# Minibinder substitutions against a type II toxin-antitoxin system VapC family toxin

Target sequence: MLDASAVIAWLKDEPGAALVDLALEGVGRAVISTVNLAEVMSFAAQAGQQTEEIMGLLRETGLAFLPLSTTQARRIGDLRPLTASAGLSLGDRACLALGQELGAQVLTTDRVWADLELSGLMVKLLR

Starting binder sequence: MTAREEREALLRRHEELKAEARAVQAYIAEQGRADRAARRLIVAIIREMFRVMREYAEPEPSR

Modelled complex:
């Protein structure tokens, strides 16, 4: 699964974009939390794009949008004391909560996530 | 070409990319799903849309 930083790096064709390409083409479907999708939409709007158009095109890439559930909301709360020193945002914790729920590998550009020792979490850095 | 003309050309390119994207989406809708080639085309178009608007927002010297 992808956090907002991974999708944004991929949109800009920055280092690590090929790993996102592989995740989208792989046997398992790549996913993003709608909380992180909102961050991507904010980036798109600031970049002069129409967000409805970008969202539609992202959907066509095979990226699945998973809504934030109440179970994930609880996990986000539980993650706050475990990640407080790392300074992770609400969106960061939403991504980690979904990754824990799915048992999925999380792709990110943020090195701080690789240093976290969280149960059921696998992090892969794009660079 | 003037700086104004260069910026207008970038906006036209962006509109062309949106039209290309709509054509690929129509193809996907007709097929009922996106095949690998269609998905790769969508990715290329999205990236170019962001590249064009990034260039549009940056000041560049006229040739």
């Amino acid at each position: 699964m992808l956090d907002a930083s991974a999708v944004i790096a991929w949109l800009k064709d920055e280092p690590g974009a090929a790993l996102v390409d592989l995740a989208l083409e792989g046997v398992g479907r790549a996913v993003i939390s709608t909380v992180n999708l909102a961050e991507v939409m904010s980036f798109a709007a600031q970049a002069g794009q129409q967000t409805e158009e970008i969202m539609g095109l992202l959907r066509e890439t095979g990226l699945a949008f998973l809504p934030l559930s109440t179970t994930q909301a609880r996990r986000i709360g539980d993650l706050r004391p475990l990640t407080a020193s790392a300074g992770l945002s609400l969106g960061d914790r939403a991504c980690l909560a979904l990754g824990q729920e799915l048992g999925a590998q999380v792709l990110t550009t943020d090195r701080v996530w690789a240093d976290l020792e969280l149960s059921g979490l696998m992090v892969k850095l794009l660079r | 070409m003037t700086a104004r003309e260069e910026r207008e050309a970038l906006l036209r390119r962006h509109e062309e990319l949106k039209a290309e994207a709509r054509a690929v989406q129509a193809y996907i809708a007709e097929q009922g799903r996106a095949d690998r080639a269609a998905r790769r085309l969508i990715v290329a178009i999205i990236r170019e849309m962001f590249r064009v608007m990034r260039e549009y927002a940056e000041p560049e010297p006229s040739r």

All structures and binding changes here were computed by prediction, and none was measured.

## Ile46Leu

Carrying Ile46Leu, the binder was predicted to bind more strongly than the starting design. Ile46, in binder helix 2, had rested against the target's Leu57. Leucine kept that contact and also reached target Leu11, Ile54 and Leu58, probably because branching farther from the backbone suited this hydrophobic patch. This design became the current lead.

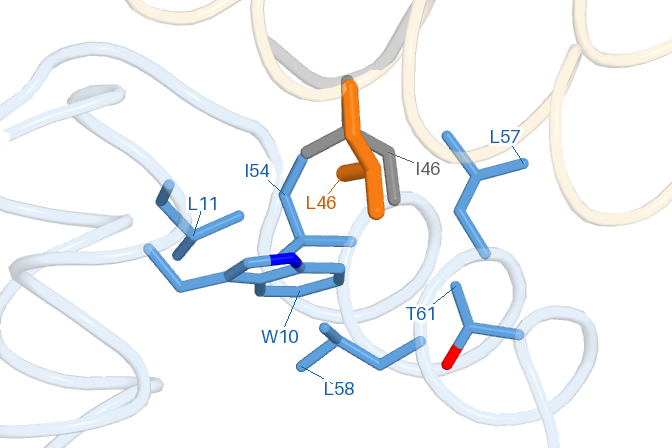
Ile46Leu (old side chain gray, new orange) with target residues in blue, including Leu11, Ile54, Leu57 and Leu58. In every panel, a dashed line is a polar contact in that particular model; only those that persist from model to model count as bonds in the text.

## Lys18Arg/Ala21Gly/Gln25Leu/Ile28Val

This helix 1 variant showed improved predicted binding. Lys18 had only grazed target Gln50 and Glu53, whereas arginine formed a salt bridge with Glu53 as the binder's Arg22 lost its own. Gly21 largely gave up alanine's contact with target Leu57, but Leu25 extended glutamine's contact there to Gly56 and Glu60. Val28 stayed against target Glu60, and binder Met49 shifted from Leu57 to Ile54. Broader nonpolar coverage may have helped, though no substitution was isolated. All four were carried forward.

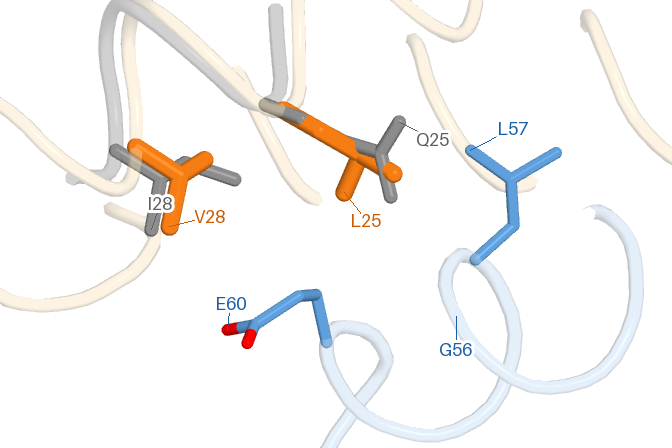
Gln25Leu and Ile28Val beside target Gly56, Leu57 and Glu60.

## His14Phe/Arg18His/Leu25His/Arg54Pro

Adding these substitutions was expected to make binding much weaker, and the binder could not be placed reliably. Phenylalanine could not reproduce His14's hydrogen bond to target Gln49, and histidine was a short, mostly neutral replacement for Arg18 opposite target Glu53. His25 made a nonpolar contact more polar, while Pro54 risked distorting helix 2. The current lead was kept.

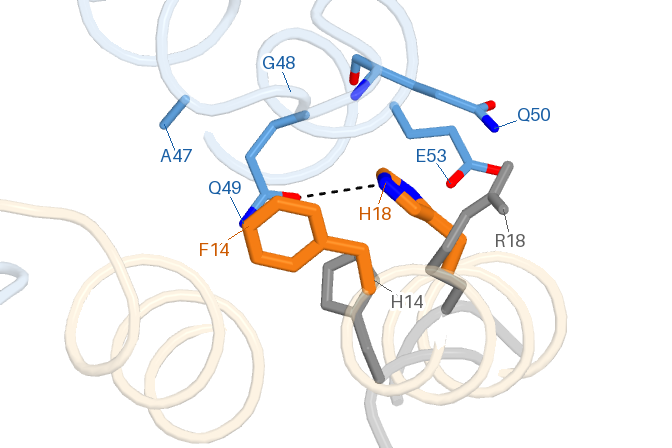
Arg18His and His14Phe near target Gln49, Gln50 and Glu53.

## Pro59Val/Pro61Arg

With Pro59Val/Pro61Arg, the modelled interaction was stronger than that of the current lead. Neither position, near the binder's C-terminus, touched the target consistently before or after, so contacts did not explain the gain. Removing prolines may have steadied the end of helix 2. This design became the current lead.

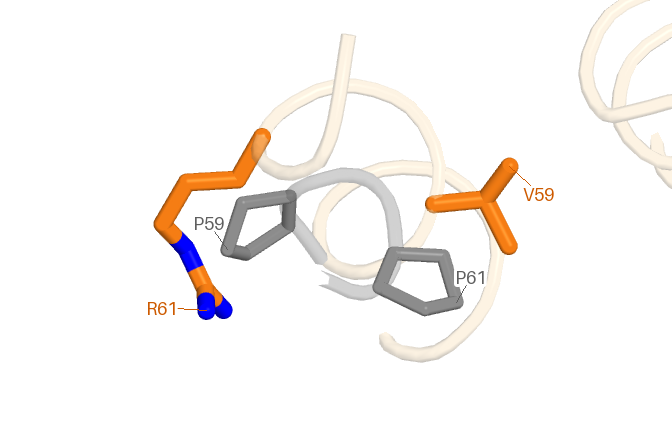
Pro59Val and Pro61Arg, with the old binder laid onto the new pose and no target residue close enough to draw.

## Ile42Lys

The Ile42Lys variant showed greatly reduced predicted binding. Ile42, in helix 2, had lain against target Leu57 and Glu60. Lysine made a salt bridge to Glu60 and a hydrogen bond to its backbone but left Leu57, and binder Val28 lost Glu60. These polar links, and others gained by binder Arg22 and Arg39, apparently could not compensate for the lost hydrophobic packing. Ile42 was retained.

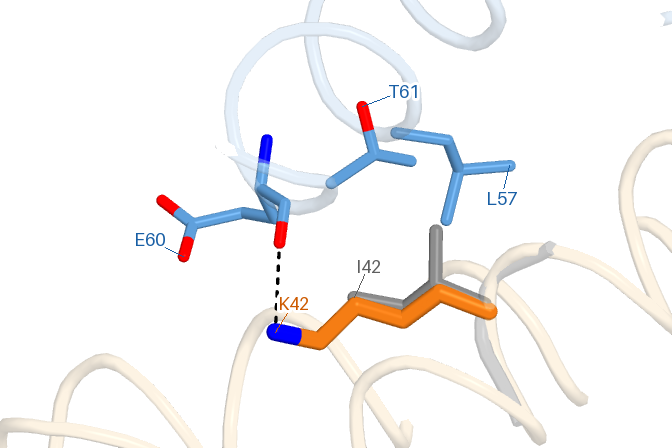
Ile42Lys beside target Leu57, Glu60 and Thr61.

## His14Tyr/Leu25Asp/Ile42Leu/Phe50Arg

This set was expected to weaken binding sharply, and no dependable complex emerged. Phe50 had occupied a largely hydrophobic pocket formed by target Leu11, Phe43, Ala44, Ala47, Gln49 and Ile54, an unlikely home for arginine's charge. Asp25 would have brought a negative charge near target Glu60. The effects of the milder changes at 14 and 42 could not be separated, and nothing was carried forward.

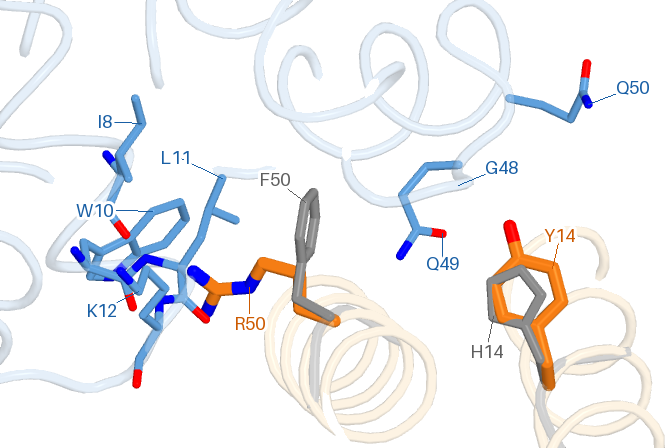
Phe50Arg and His14Tyr, with the variant laid onto the earlier design's pose, near target Leu11, Lys12 and Gln49.

## Arg18Leu/Arg39Ser/Leu46Val/Met49Gln

Carrying these substitutions, the binder was predicted to interact far more weakly than the current lead, and its position was uncertain. Leu18 could not form the salt bridge to target Glu53. Ser39 and Val46 shortened side chains that had reached target Thr61 and the hydrophobic patch, respectively, while Gln49 put a polar group where methionine had met target Ile54. Any of these could have contributed, and the design was dropped.

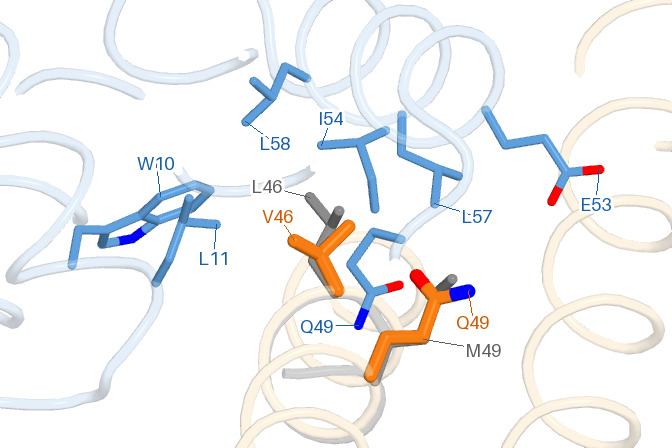
Leu46Val and Met49Gln near target Leu11, Gln49, Ile54 and Leu57.

## Met49Leu

The Met49Leu variant showed essentially unchanged predicted binding. Leucine lost methionine's contact with target Ile54 but preserved the backbone hydrogen bond to target Gln49, while binder Leu46 picked up Trp10. A backbone bond needs no particular side chain, which may explain the tolerance. The current lead kept Met49.

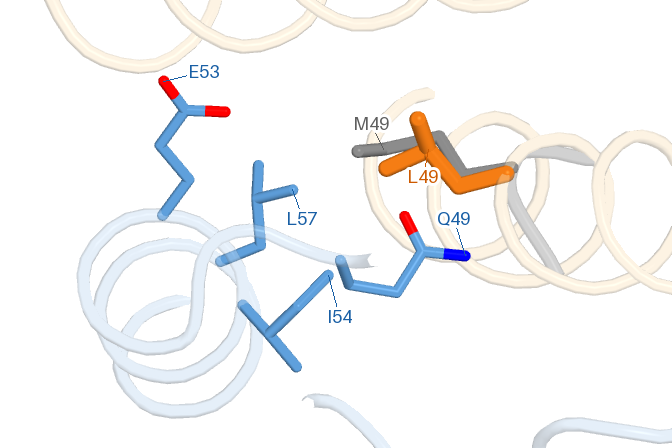
Met49Leu beside target Gln49, Glu53, Ile54 and Leu57.

## Val24Ile/Val43Thr/Phe50Leu/Met53Ser

Adding this group was expected to make binding weaker. Leu50 still touched target Leu11 and Phe43 and gained Lys12, but lost Ala44, Ala47, Gln49 and Ile54. The hydrogen bonds from binder His14 and Met49 to target Gln49 disappeared, and binder Arg54 approached the like-charged Lys12. Thr43 kept valine's contact with target Trp10, Ser53 settled against Ala47, and position 24 lost its faint touch on Leu57. An underfilled pocket was a plausible cause, and the current lead stayed.

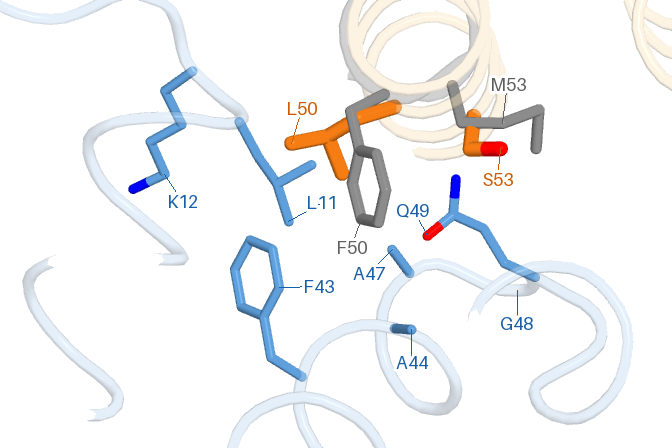
Phe50Leu and Met53Ser near target Leu11, Phe43, Ala47 and Gln49.

## His14Val/Ala34Glu/Leu46Phe/Phe50Tyr

With these substitutions, the computed interaction was far weaker than that of the current lead, without a reliable binding arrangement. Phe46 and Tyr50 added bulk at neighboring hydrophobic sites and may have crowded them. Val14 could not hydrogen-bond to target Gln49 through its side chain, and Glu34, in the binder's loop, risked repelling target Glu60. None was kept.

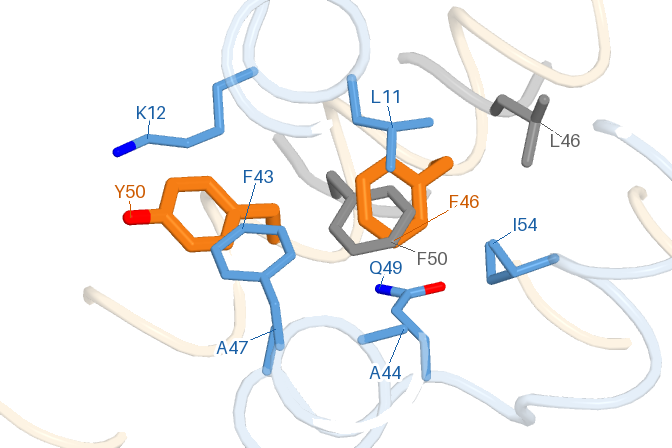
Phe50Tyr and Leu46Phe near target Leu11, Phe43, Ala47 and Ile54.

## Leu25Phe/Val43Thr/Leu46Gln/Phe50Leu

This variant showed much poorer predicted binding and could not be positioned with confidence. Thr43 and Leu50 had appeared earlier in a design that still docked, which cast suspicion on Gln46 and Phe25. Glutamine would have placed a polar amide among target Leu11, Ile54, Leu57 and Leu58, and phenylalanine added bulk near target Gly56. The current lead was unchanged.

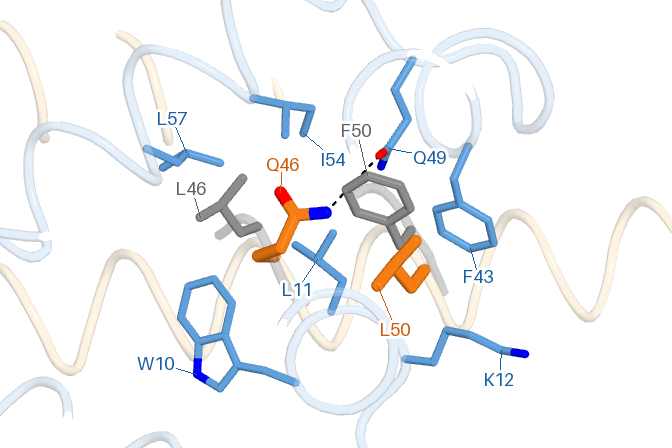
Leu46Gln and Phe50Leu near target Leu11, Phe43, Ile54 and Leu57.

## Leu25Trp/Arg39Asn

Adding Leu25Trp/Arg39Asn was expected to weaken binding greatly. Tryptophan kept leucine's contact with target Gly56 but lost Leu57 and Glu60, suggesting that its large ring fitted poorly against this helix. The shorter Asn39 only brushed target Glu60 and Thr61, where arginine had leaned on Thr61. Binder Leu46 also traded target Leu58 for Trp10. The pair was discarded.

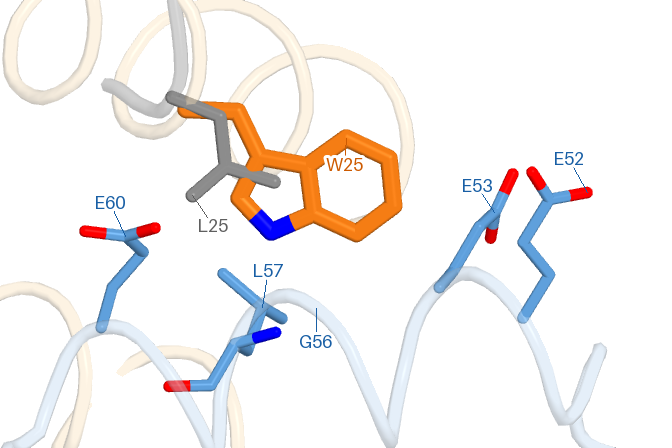
Leu25Trp beside target Gly56, Leu57 and Glu60.

## Gly21Pro

Carrying Gly21Pro, the binder formed a far weaker modelled interaction than the current lead. Proline made fuller contact with target Leu57 than glycine had, and binder Val43 gained Thr61. However, binder Leu25 lost target Gly56 and Leu57, and Val28 lost Glu60. Proline lacks the amide hydrogen that helical bonding needs, so it probably disturbed helix 1 and displaced the following turns. Gly21 was retained.

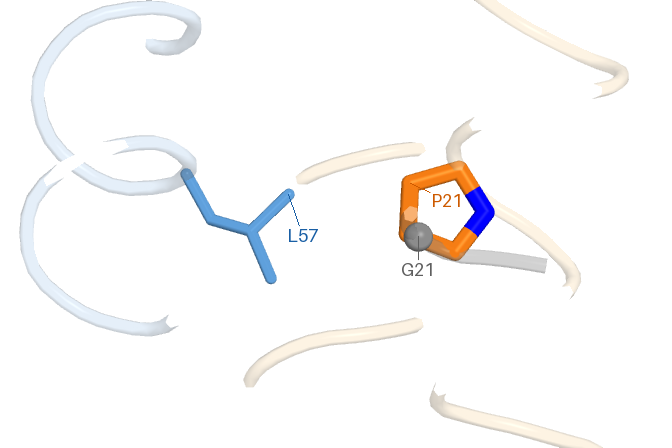
Gly21Pro beside target Leu57.

## Val28Met/Val43Pro/Leu46Arg/Met49Gln

This variant showed sharply reduced predicted binding, with no trustworthy placement. Arg46 would have pushed a charge into the target's hydrophobic patch, and Pro43 risked bending helix 2 where valine had met target Trp10. Either could have outweighed the changes at 28 and 49, which had touched target Glu60 and Ile54, respectively. The design was set aside.

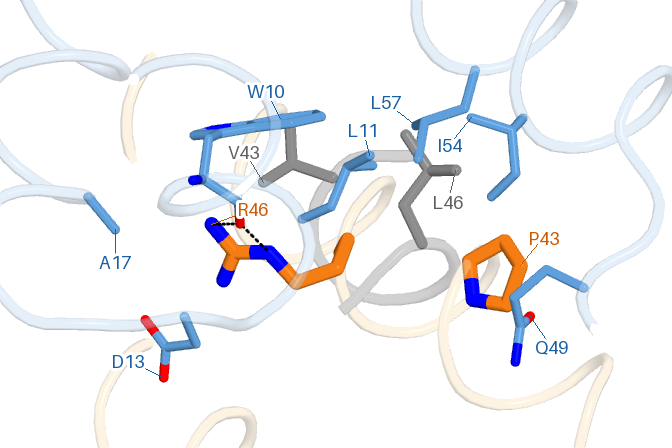
Leu46Arg and Val43Pro near target Trp10, Leu11, Ile54 and Leu57.

## Leu25Pro/Arg39Leu/Ile42Thr/Arg54Asn

These substitutions were expected to make binding far weaker. Pro25 lost target Gly56 and Leu57 and only skimmed Glu60, which binder Val28 also lost. Leu39 added contacts with target Leu24 and Glu25, Thr42 added Thr61, and binder Arg36 formed a salt bridge with target Glu25. Asn54 lost arginine's marginal contact with target Lys12. These gains around helix 2 seemingly failed to offset the loosening of helix 1, and the current lead remained.

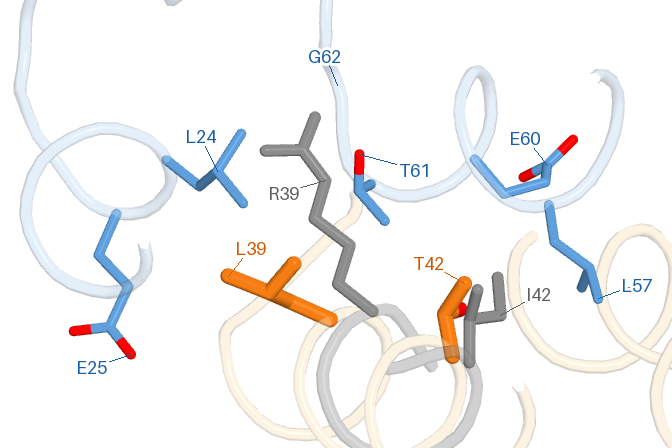
Ile42Thr and Arg39Leu near target Leu24, Glu25, Leu57, Glu60 and Thr61.

## Gly21Ser/Leu25Phe/Arg39Glu/Leu46Phe

With this set, the predicted interaction was much weaker than that of the current lead, and the binding geometry was unresolved. Ser21, Phe25 and Phe46 all enlarged side chains around target Leu57, possibly crowding it. Glu39 reversed a charge near the target's acidic Glu25 and Glu60. None was carried forward.

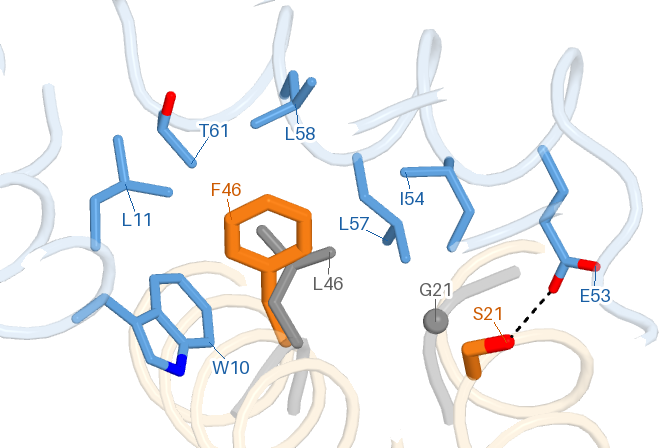
Leu46Phe and Gly21Ser near target Leu11, Ile54, Leu57 and Leu58.

## Leu25Phe/Phe50Leu

The Leu25Phe/Phe50Leu variant showed greatly reduced computed binding. Phe25 held target Glu60 but lost Gly56 and Leu57. Leu50 kept target Leu11, Phe43 and Gln49 but no longer reached Ala44, Ala47 or Ile54, and binder Met49 also lost Ile54. Binder Arg36 gained a salt bridge to target Glu25. Although the amino acid composition was unchanged, each site seemed to need its own shape. The current lead was kept.

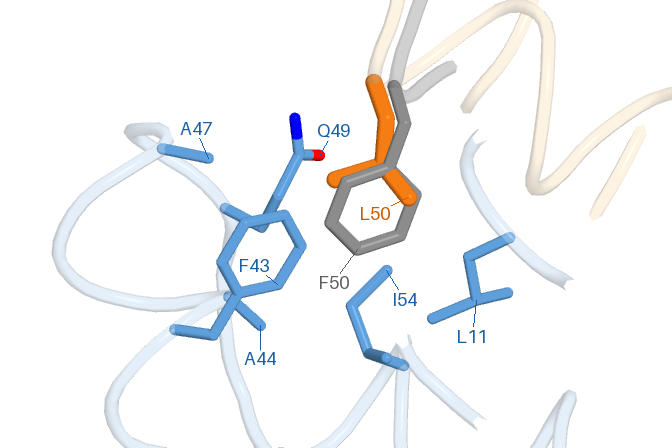
Phe50Leu with target Leu11, Phe43, Ala44, Ala47, Gln49 and Ile54.

## The best design and what the target favors

Final binder sequence: MTAREEREALLRRHEELRAEGRAVLAYVAEQGRADRAARRLIVAILREMFRVMREYAEVERSR

The best design carried Lys18Arg/Ala21Gly/Gln25Leu/Ile28Val/Ile46Leu/Pro59Val/Pro61Arg. It was predicted to bind far better than the starting design, and its interface was modelled with confidence.

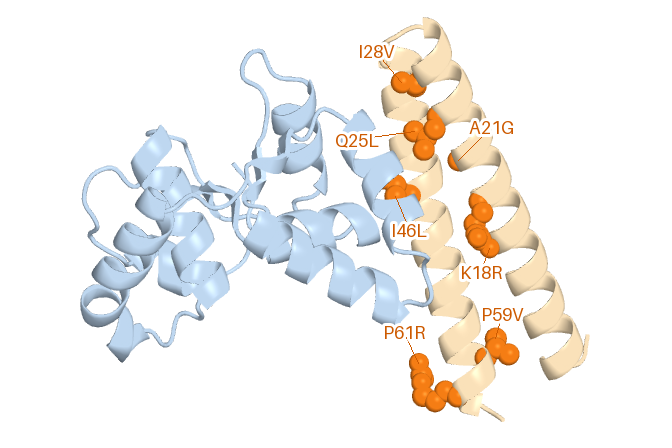
The final complex, with the target pale blue, the binder pale orange and side chains differing from the start as orange spheres.

The predictions favored closely fitted nonpolar side chains on the binder: leucine at 46 against target Leu11, Ile54, Leu57 and Leu58, isoleucine at 42 and leucine at 25 over Leu57, and phenylalanine at 50 in the pocket by Phe43. Support was most direct at 42 and 46, since 25 and 50 changed only alongside other positions. Binder Val28, Arg39 and Val43 extended the packing to target Glu60, Thr61 and Trp10, respectively.

Polar links bordered this core. Binder Arg18 paired with target Glu53, and the never-varied Arg47 with Asp21 and the Trp10 backbone. Binder His14 and the backbone of position 49, which accepted methionine or leucine, bonded to target Gln49.

The predictions argued against proline in the contacting helices and against trading hydrophobic packing for a salt bridge. Less directly, they disfavored aromatic rings at binder positions 25 and 46, polar side chains at 46, and a smaller or charged residue at 50.